# Fitting an antibody to a RelE/ParE family toxin

How does an antibody grip a surface that mixes exposed hydrophobic side chains, charged groups and a glycine-rich loop? Each calls for different chemistry, and the binder has to supply it all within a small area.

The target is a type II toxin-antitoxin system RelE/ParE family toxin from Carbonactinospora thermoautotrophica, and the binder is an antibody Fv. All structures and outcomes here are model predictions, with no binding measured.

Target: MAYRIIFDPYADAVRKTLPLAAKVALRALLAALARDPTVVGRSVGGNPFHRSASFGKHGLVFYFDDMRQTITIKEIIWAK

Starting design: VH: QVQLVQSGAEVKKPGASVKVSCKASGYNFTKYFMHWVRQAPGQRPEWMGWIDPELGITKYSQKFQDRVNLTRDTSASTVFMELINLRFEDTAIYYCIRMDYEFPWGQGTLVTVSS VL: EIVLTQSPLSLPVTLGQPASISCRSSQDLRHSNGYTFLNWFQQRPGQSPRRLIYKVSNRDSGVPDRFSGSGSGTDFTLRISRVEAEDIGVYYCMQSQSIHTTFGQGTRLEIK

Predicted starting complex, target first:
């Protein structure tokens, strides 16, 4: 029942460079997304499958829900 | 009830800047992205960018990236769009839009660039 | 980026007659899950746009049932079964399939 999380290469590269506190907050967000991505985050525009969610004080994740129990992380922004 | 109320029309000279405000009411301001779109006379609407009011993080279309700045004041539930180095072709109606289920538009702000 | 091409760009009609507006997308607008985020907006003279149709064929709240949307993939149509005077304005298709929203050129509906 849990969603699989896949990272686009660009997002994966950003993930690896995050400070420790940001990595911890991101891991918590990814666990919540894997359980139920529909109750986490917000749609970016009028398309509920292109979504974003915040993590920690300075982070945004952009992700795509393909409705086949896979979430693809498209972009990670850490604004500090 | 959701409302997006924009500041009034502006007349500017080429090379100047303009800052348009968009005050939101009737919903939780920080829970939705705010988008900006403009429509020049005889042209299709053109997406300029969005801002996440919670974190202040922005994204701009490549066309406007060097000239547009989106900001917000969360205590006033207001988003601002600043466009610098104005040109004649920047004459347009500028709209703020919450692009979600309800899809509310601001009433529009006419910016006229003339010498 | 996804380009939307409308036809016709100008549509004179007689009151009470049907009207159809076409929107063609440069890319297939189906997600793998079957959803298509193709919308239609109406802009009456002097007003901001309002949404008429979302997800190809769903009428927004308060939109008369004389408006209908159809299509799939790359080809979409807005139909007005009987044009009324209040329908004068410009109609846009718009896609939110990607995070970069785009609009068609608009179709100006005029009474003959």
């Amino acid at each position: 029942m849990a969603y699989r999380i896949i990272f686009d290469p660009y997002a994966d590269a950003v993930r690896k460079t995050l400070p420790l506190a940001a990595k911890v907050a991101l891991r918590a967000l990814l666990a919540a997304l894997a359980r139920d991505p529909t109750v986490v985050g917000r749609s970016v525009g009028g398309n509920p499958f292109h979504r974003s969610a915040s993590f920690g004080k300075h982070g945004l994740v952009f992700y795509f829900d393909d409705m086949r129990q896979t979430i693809t992380i498209k972009e990670i922004i850490w604004a500090k | 009830q959701v409302q997006l109320v924009q500041s009034g029309a502006e007349v500017k000279k080429p090379g100047a800047s303009v800052k348009v405000s968009c005050k939101a009411s009737g919903y939780n301001f920080t829970k939705y992205f705010m988008h900006w779109v403009r429509q020049a006379p005889g042209q299709r609407p053109e997406w300029m960018g969005w801002i996440d009011p919670e974190l202040g993080i922005t994204k701009y279309s490549q066309k406007f990236q060097d000239r547009v700045n989106l900001t917000r004041d969360t205590s006033a539930s207001t988003v601002f769009m600043e466009l610098i180095n104005l040109r004649f072709e920047d004459t347009a109606i500028y709209y703020c839009i919450r692009m979600d289920y309800e899809f509310p538009w601001g009433q529009g702000t006419l910016v006229t660039v003339s010498s | 980026e996804i380009v939307l091409t409308q036809s016709p760009l100008s549509l004179p009609v007689t009151l009470g007659q049907p009207a159809s507006i076409s929107c063609r997308s440069s890319q297939d607008l189906r997600h793998s899950n079957g959803y298509t985020f193709l919308n239609w907006f109406q802009q009456r003279p002097g007003q901001s746009p309002r949404r008429l149709i979302y997800k190809v064929s769903n009428r927004d709240s308060g939109v008369p049932d004389r408006f209908s949307g159809s299509g799939s993939g790359t080809d979409f149509t807005l139909r007005i079964s009987r044009v009324e005077a209040e329908d004068i304005g410009v109609y846009y298709c718009m896609q939110s399939q990607s995070i970069h929203t785009t609009f068609g050129q608009g179709t100006r509906l005029e009474i003959k």

Residues are numbered sequentially along each chain, not by an antibody convention. Each variant is built on, and compared with, the best design so far, called the working design.

## 1. Heavy-chain K31D

Problem: Heavy-chain K31 only grazes target R42. What does reversing its charge do?

Solution: Predicted binding is unchanged, so lysine stays. Aspartate also just brushes R42, probably too loosely for its charge to matter.

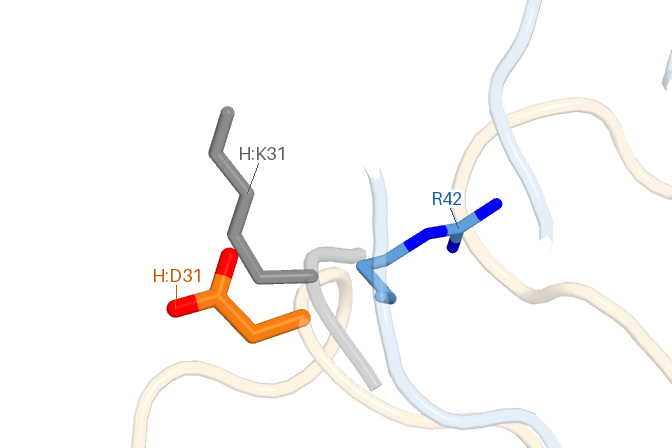
Heavy-chain K31D near target R42, with the old side chain gray, the new one orange and target residues blue. Each close-up shows one of several predicted models, with close polar atoms joined by dashes; the text follows the consensus of the predictions, so the two can differ.

## 2. Heavy-chain M99I

Problem: Heavy-chain M99 rests on target G45 and makes a backbone-to-backbone hydrogen bond with G46. How does branched isoleucine compare?

Solution: Predicted affinity holds about level, and methionine stays. Isoleucine hardly reaches either glycine, but light-chain I99 gains packing on target V44 and F62, which may compensate.

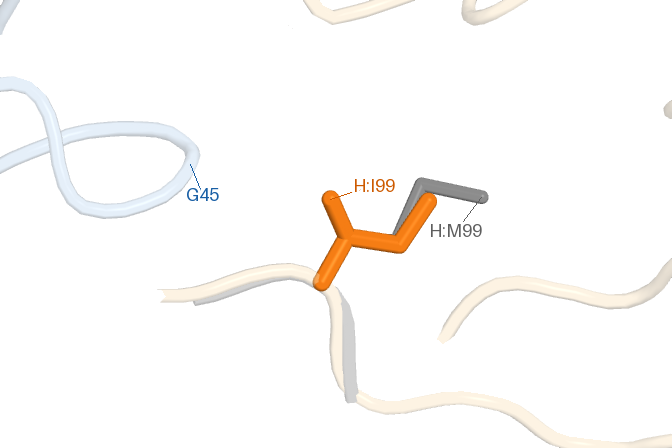
Heavy-chain M99I beside target G45, with the old binder overlaid on the new pose.

## 3. Heavy-chain D52E

Problem: Heavy-chain D52 forms a salt bridge with target R42 and lies against L60. What does one more methylene do?

Solution: Predicted binding is improved, and the swap joins the working design. Glutamate keeps both contacts and also packs against R42. Its extra length probably lets it lie along the arginine while pairing with the charge.

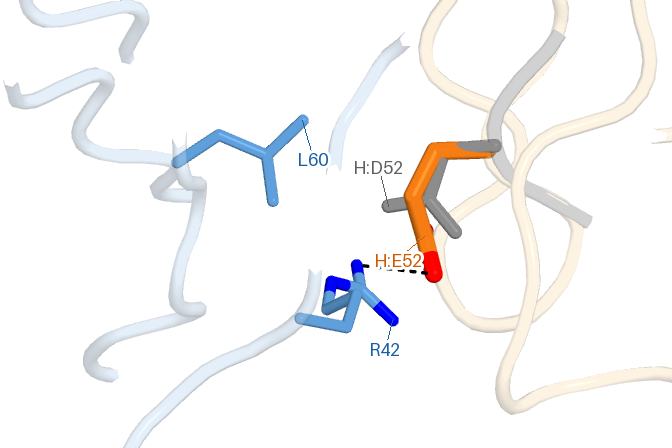
Heavy-chain D52E with target R42 and L60.

## 4. Heavy-chain L55F

Problem: Heavy-chain L55 sits against target L60. How does an aromatic ring fare here?

Solution: The variant performs about equally in silico, so leucine remains. Phenylalanine spreads over target S54, K57, H58, G59 and L60, but a wider footprint alone seems to add little.

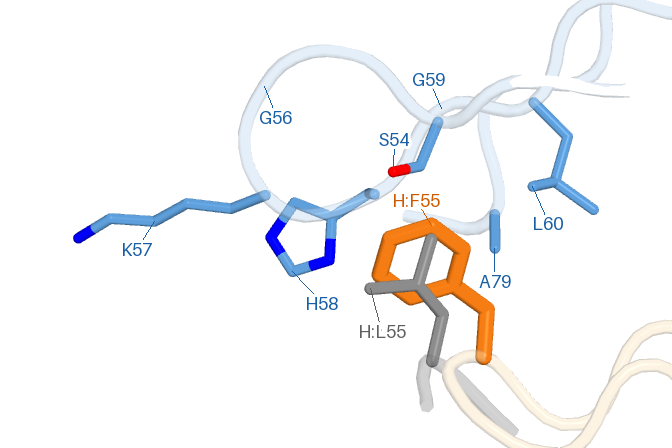
Heavy-chain L55F with target S54, G56 through L60, and A79.

## 5. Light-chain Q97Y

Problem: Light-chain Q97 hydrogen-bonds through its backbone to target N47 and H50. Does the side chain matter?

Solution: Predicted affinity falls, and glutamine is kept. Tyrosine retains the N47 bond but loses the one to H50, perhaps because the ring shifts the backbone.

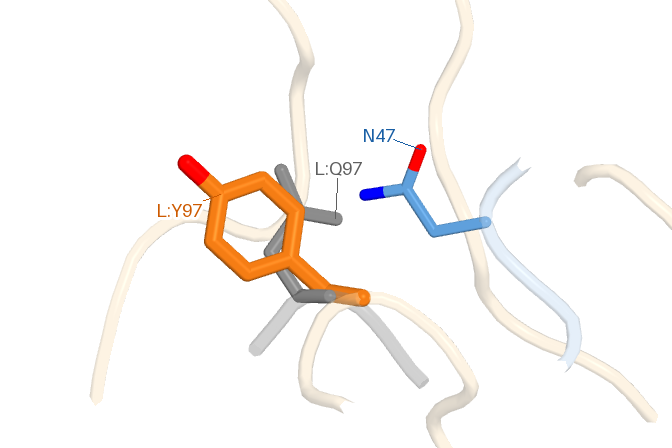
Light-chain Q97Y beside target N47.

## 6. Heavy-chain L55G

Problem: What happens when heavy-chain L55, which touches target L60, gives up its side chain?

Solution: Predicted binding is sharply reduced, so leucine stays. Glycine makes no lasting contact with the target. Lost hydrophobic cover is the likely cost, possibly along with a floppier loop.

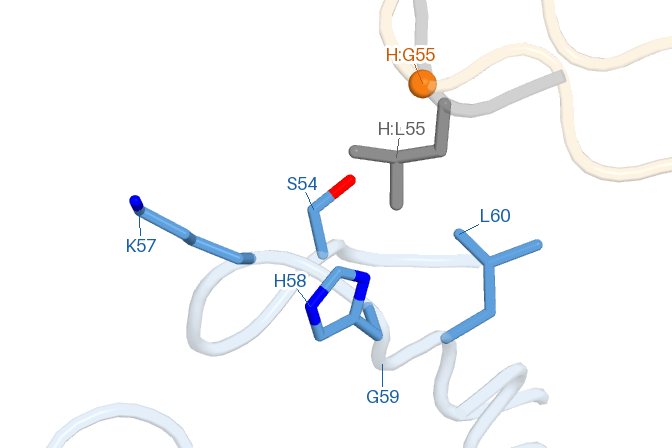
Heavy-chain L55G with target S54 and K57 through L60.

## 7. Light-chain S96T

Problem: Light-chain S96 lies against target G46. What does an added methyl group change?

Solution: This variant is expected to be a stronger binder and becomes the working design. Threonine keeps the packing and adds a hydrogen bond to the G46 backbone, plausibly because branching orients its hydroxyl. Elsewhere, the heavy-chain T30 backbone gains a bond to target R42.

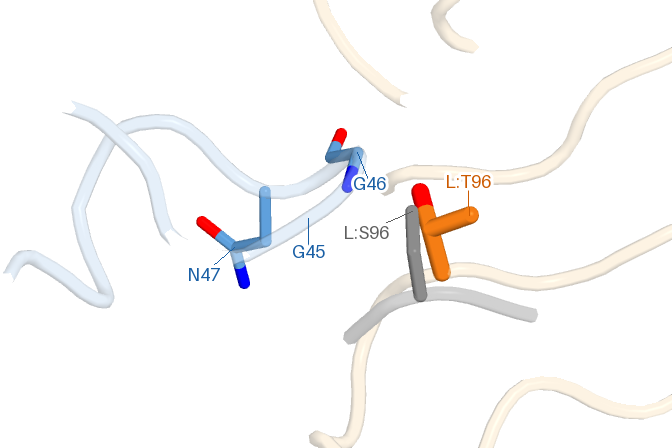
Light-chain S96T with target G45, G46 and N47.

## 8. Heavy-chain E54G and light-chain H31Y

Problem: Heavy-chain E54 skims target S54, while light-chain H31 now packs against target F64. How do the two swaps fare together?

Solution: The pair outperforms the working design in silico, and both are carried forward. Glycine has no steady contact, while tyrosine hydrogen-bonds to target N47 and H50 and packs against F49 and F64. Heavy-chain L55 also gains contact with target G59. A ring with a hydroxyl seems suited to this part-aromatic, part-polar patch, but neither swap can be credited alone.

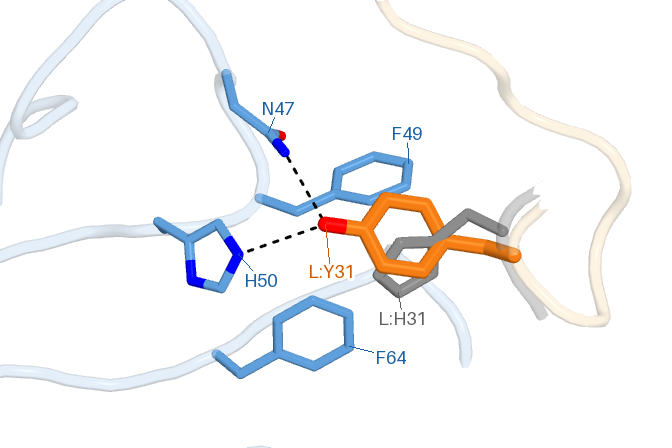
Light-chain H31Y with target N47, F49, H50 and F64.

## 9. Heavy-chain F33L

Problem: Heavy-chain F33 touches target R42, V44, S52 and F62. Is leucine interchangeable with it?

Solution: Predicted affinity falls steeply, and phenylalanine stays. Leucine reaches only V44, and neighboring contacts rearrange. Spanning this patch appears to take a broad, flat ring.

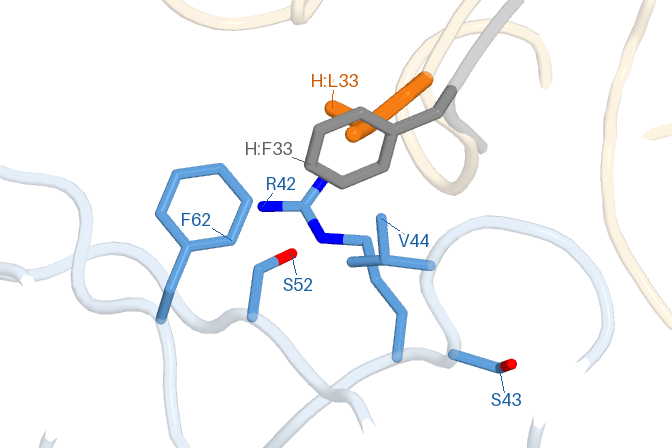
Heavy-chain F33L with target R42, S43, V44, S52 and F62.

## 10. Heavy-chain I57E and light-chain Y35L

Problem: Heavy-chain I57 covers target L60, I77 and A79, and light-chain Y35 covers target F49 and M67. What follows from swapping both?

Solution: The variant badly underperforms in silico, and neither swap is kept. Glutamate loses A79, leucine loses M67, and light-chain S32 no longer bonds to target R68. Placing a charge against hydrophobic residues is probably costly, though either swap could be responsible.

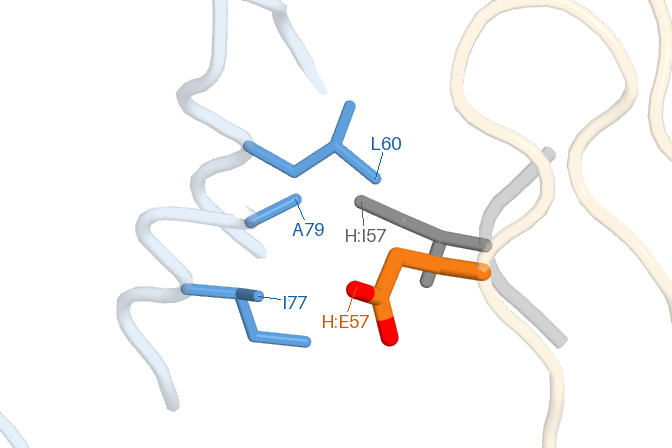
Heavy-chain I57E with target L60, I77 and A79.

## 11. Heavy-chain H35W

Problem: Heavy-chain H35 hydrogen-bonds to the backbone of target V44. How does the larger tryptophan compare?

Solution: Predicted binding is reduced, so histidine remains. Tryptophan finds no stable contact, and heavy-chain W50 loses target V44 while gaining L60 and I77. The bulk probably disturbs a fit that suits the small polar ring.

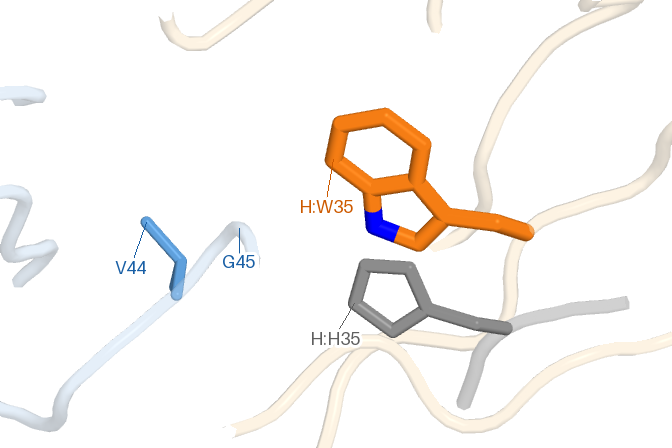
Heavy-chain H35W near target V44 and G45.

## 12. Light-chain Y31D and N33E

Problem: Light-chain Y31 engages target N47, F49, H50 and F64, while light-chain N33 bonds to the target's D66 backbone. What do two acids do here?

Solution: A weaker binder is expected, and both swaps are dropped. Glutamate forms a salt bridge with target R68, but aspartate only grazes F49, and light-chain S32 loses its R68 bond. The new charge pair apparently cannot offset the losses, though the swaps' effects are not separable.

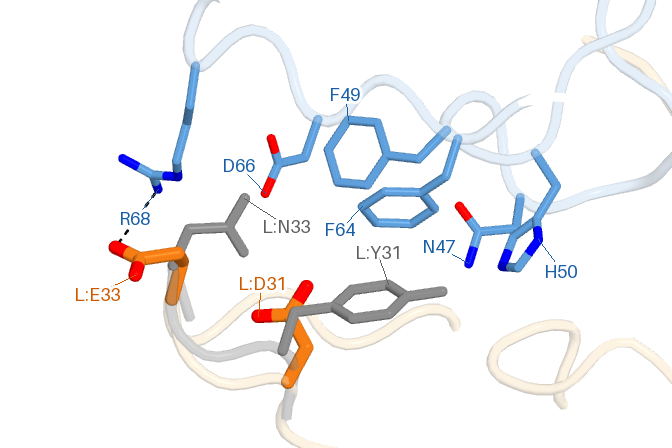
Light-chain Y31D and N33E with target N47, F49, H50, F64, D66 and R68.

## 13. Heavy-chain L55Y

Problem: Heavy-chain L55 now nestles against target H58, G59 and L60. How does tyrosine behave there?

Solution: Predicted affinity falls, and leucine stays. Tyrosine touches target S54, K57, H58 and G59 and bonds to the G56 backbone, but leaves L60. Phenylalanine held L60 in an earlier working design, so the hydroxyl may draw the ring away.

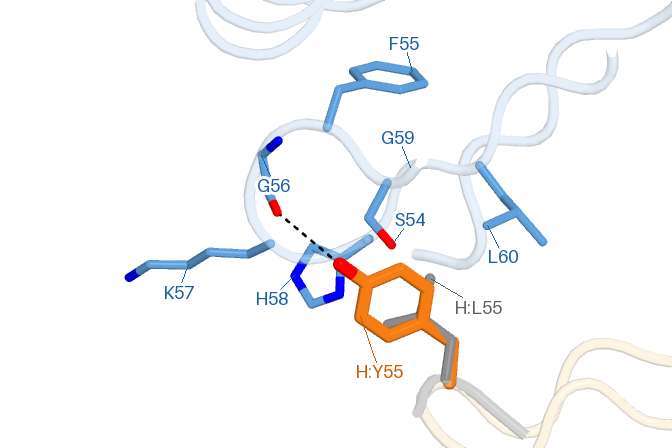
Heavy-chain L55Y with target S54 through L60.

## 14. Heavy-chain L55R

Problem: What if arginine replaces heavy-chain L55 against target H58, G59 and L60?

Solution: It underperforms in silico and is set aside. Arginine still touches H58 and L60, and hydrogen-bonds to target S54 and the G56 and G59 backbones. Those bonds may not repay the cost of pulling a charged group out of water.

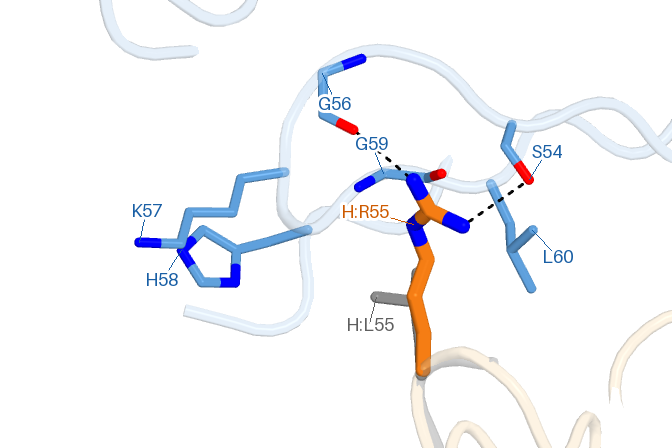
Heavy-chain L55R with target S54 and G56 through L60.

## 15. Heavy-chain F33V

Problem: How does compact valine compare with heavy-chain F33 against target R42, V44, S52 and F62?

Solution: A much weaker binder is expected, so phenylalanine remains. Valine scarcely reaches V44, and heavy-chain E52 stops packing against R42. As with leucine, hydrophobicity without the ring's reach seems insufficient.

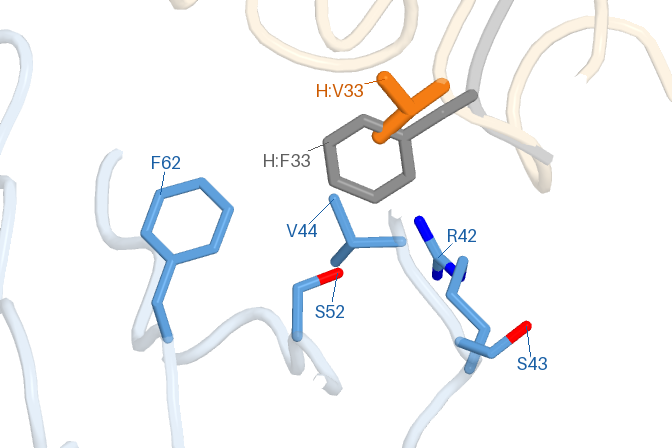
Heavy-chain F33V with target R42, S43, V44, S52 and F62.

## 16. Light-chain F37Y

Problem: Light-chain F37 lies against target N47, P48 and F49. What difference does a hydroxyl make?

Solution: Predicted binding is reduced, and phenylalanine is retained. Tyrosine touches the same residues, while light-chain Y35 loses target M67. The contacts do not clearly explain the drop.

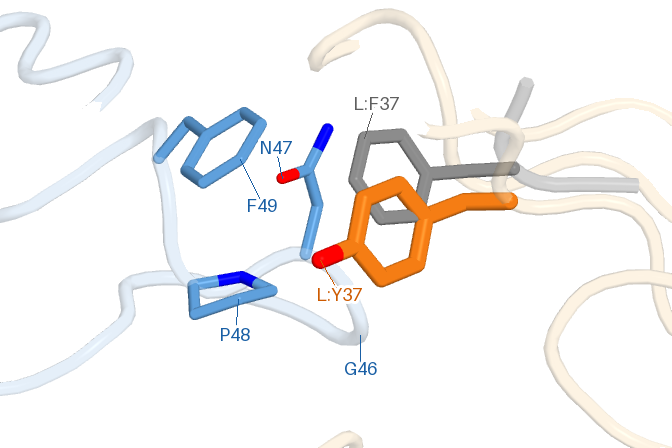
Light-chain F37Y with target G46, N47, P48 and F49.

## 17. Heavy-chain T30I and L55Q

Problem: Heavy-chain T30 now just brushes target R42, and heavy-chain L55 packs against target H58, G59 and L60. What do these swaps do together?

Solution: Predicted affinity falls sharply, and neither is adopted. The isoleucine backbone bonds to R42, while glutamine trades leucine's packing for hydrogen bonds to target S54 and the G59 backbone. This echoes the other polar swaps at the position, although T30I may contribute.

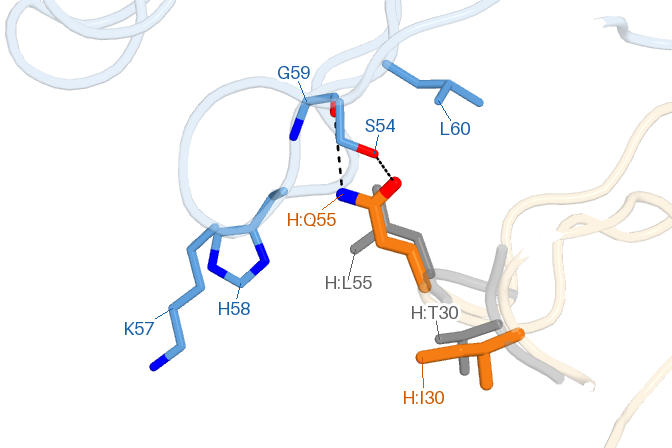
Heavy-chain L55Q and T30I, shown with target S54 and K57 through L60.

## The resulting design

The best design is variant 8, which carries heavy-chain D52E and E54G and light-chain H31Y and S96T. Its predicted binding is greatly improved over the start, and its interface is modelled with confidence.

Final design: VH: QVQLVQSGAEVKKPGASVKVSCKASGYNFTKYFMHWVRQAPGQRPEWMGWIEPGLGITKYSQKFQDRVNLTRDTSASTVFMELINLRFEDTAIYYCIRMDYEFPWGQGTLVTVSS VL: EIVLTQSPLSLPVTLGQPASISCRSSQDLRYSNGYTFLNWFQQRPGQSPRRLIYKVSNRDSGVPDRFSGSGSGTDFTLRISRVEAEDIGVYYCMQTQSIHTTFGQGTRLEIK

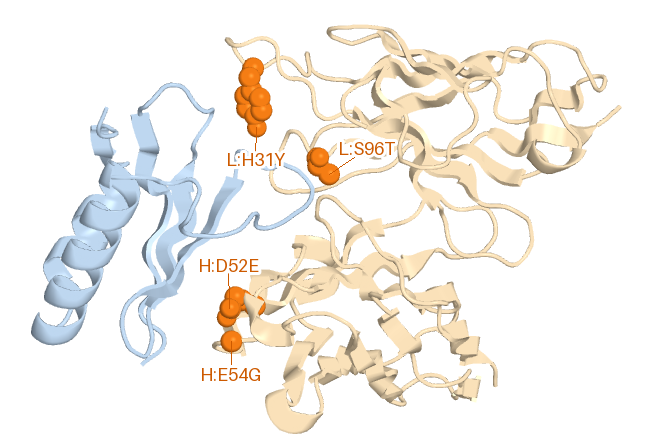
The final complex, with the target pale blue, the binder pale orange and side chains that differ from the start as orange spheres.

## What this target wants

On the heavy chain, the predictions favor an aromatic ring at 33 spanning target R42, V44, S52 and F62, glutamate at 52 pairing with R42, and histidine at 35 bonding to the V44 backbone. Around target L60, they favor a nonpolar side chain at heavy-chain 55 and, less certainly, at 57.

On the light chain, they favor threonine at 96 against target G46, glutamine at 97 beside N47, and phenylalanine at 37 over P48 and F49. Tyrosines at 31 and 35 complete the cover on F49, although these positions were only changed in paired swaps.

The predictions argue against shrinking heavy-chain F33, making heavy-chain L55 polar or glycine, and putting larger rings at heavy-chain 35 or light-chain 37 and 97. Here, added hydrogen bonds and salt bridges tend to help predicted binding only when the existing packing survives.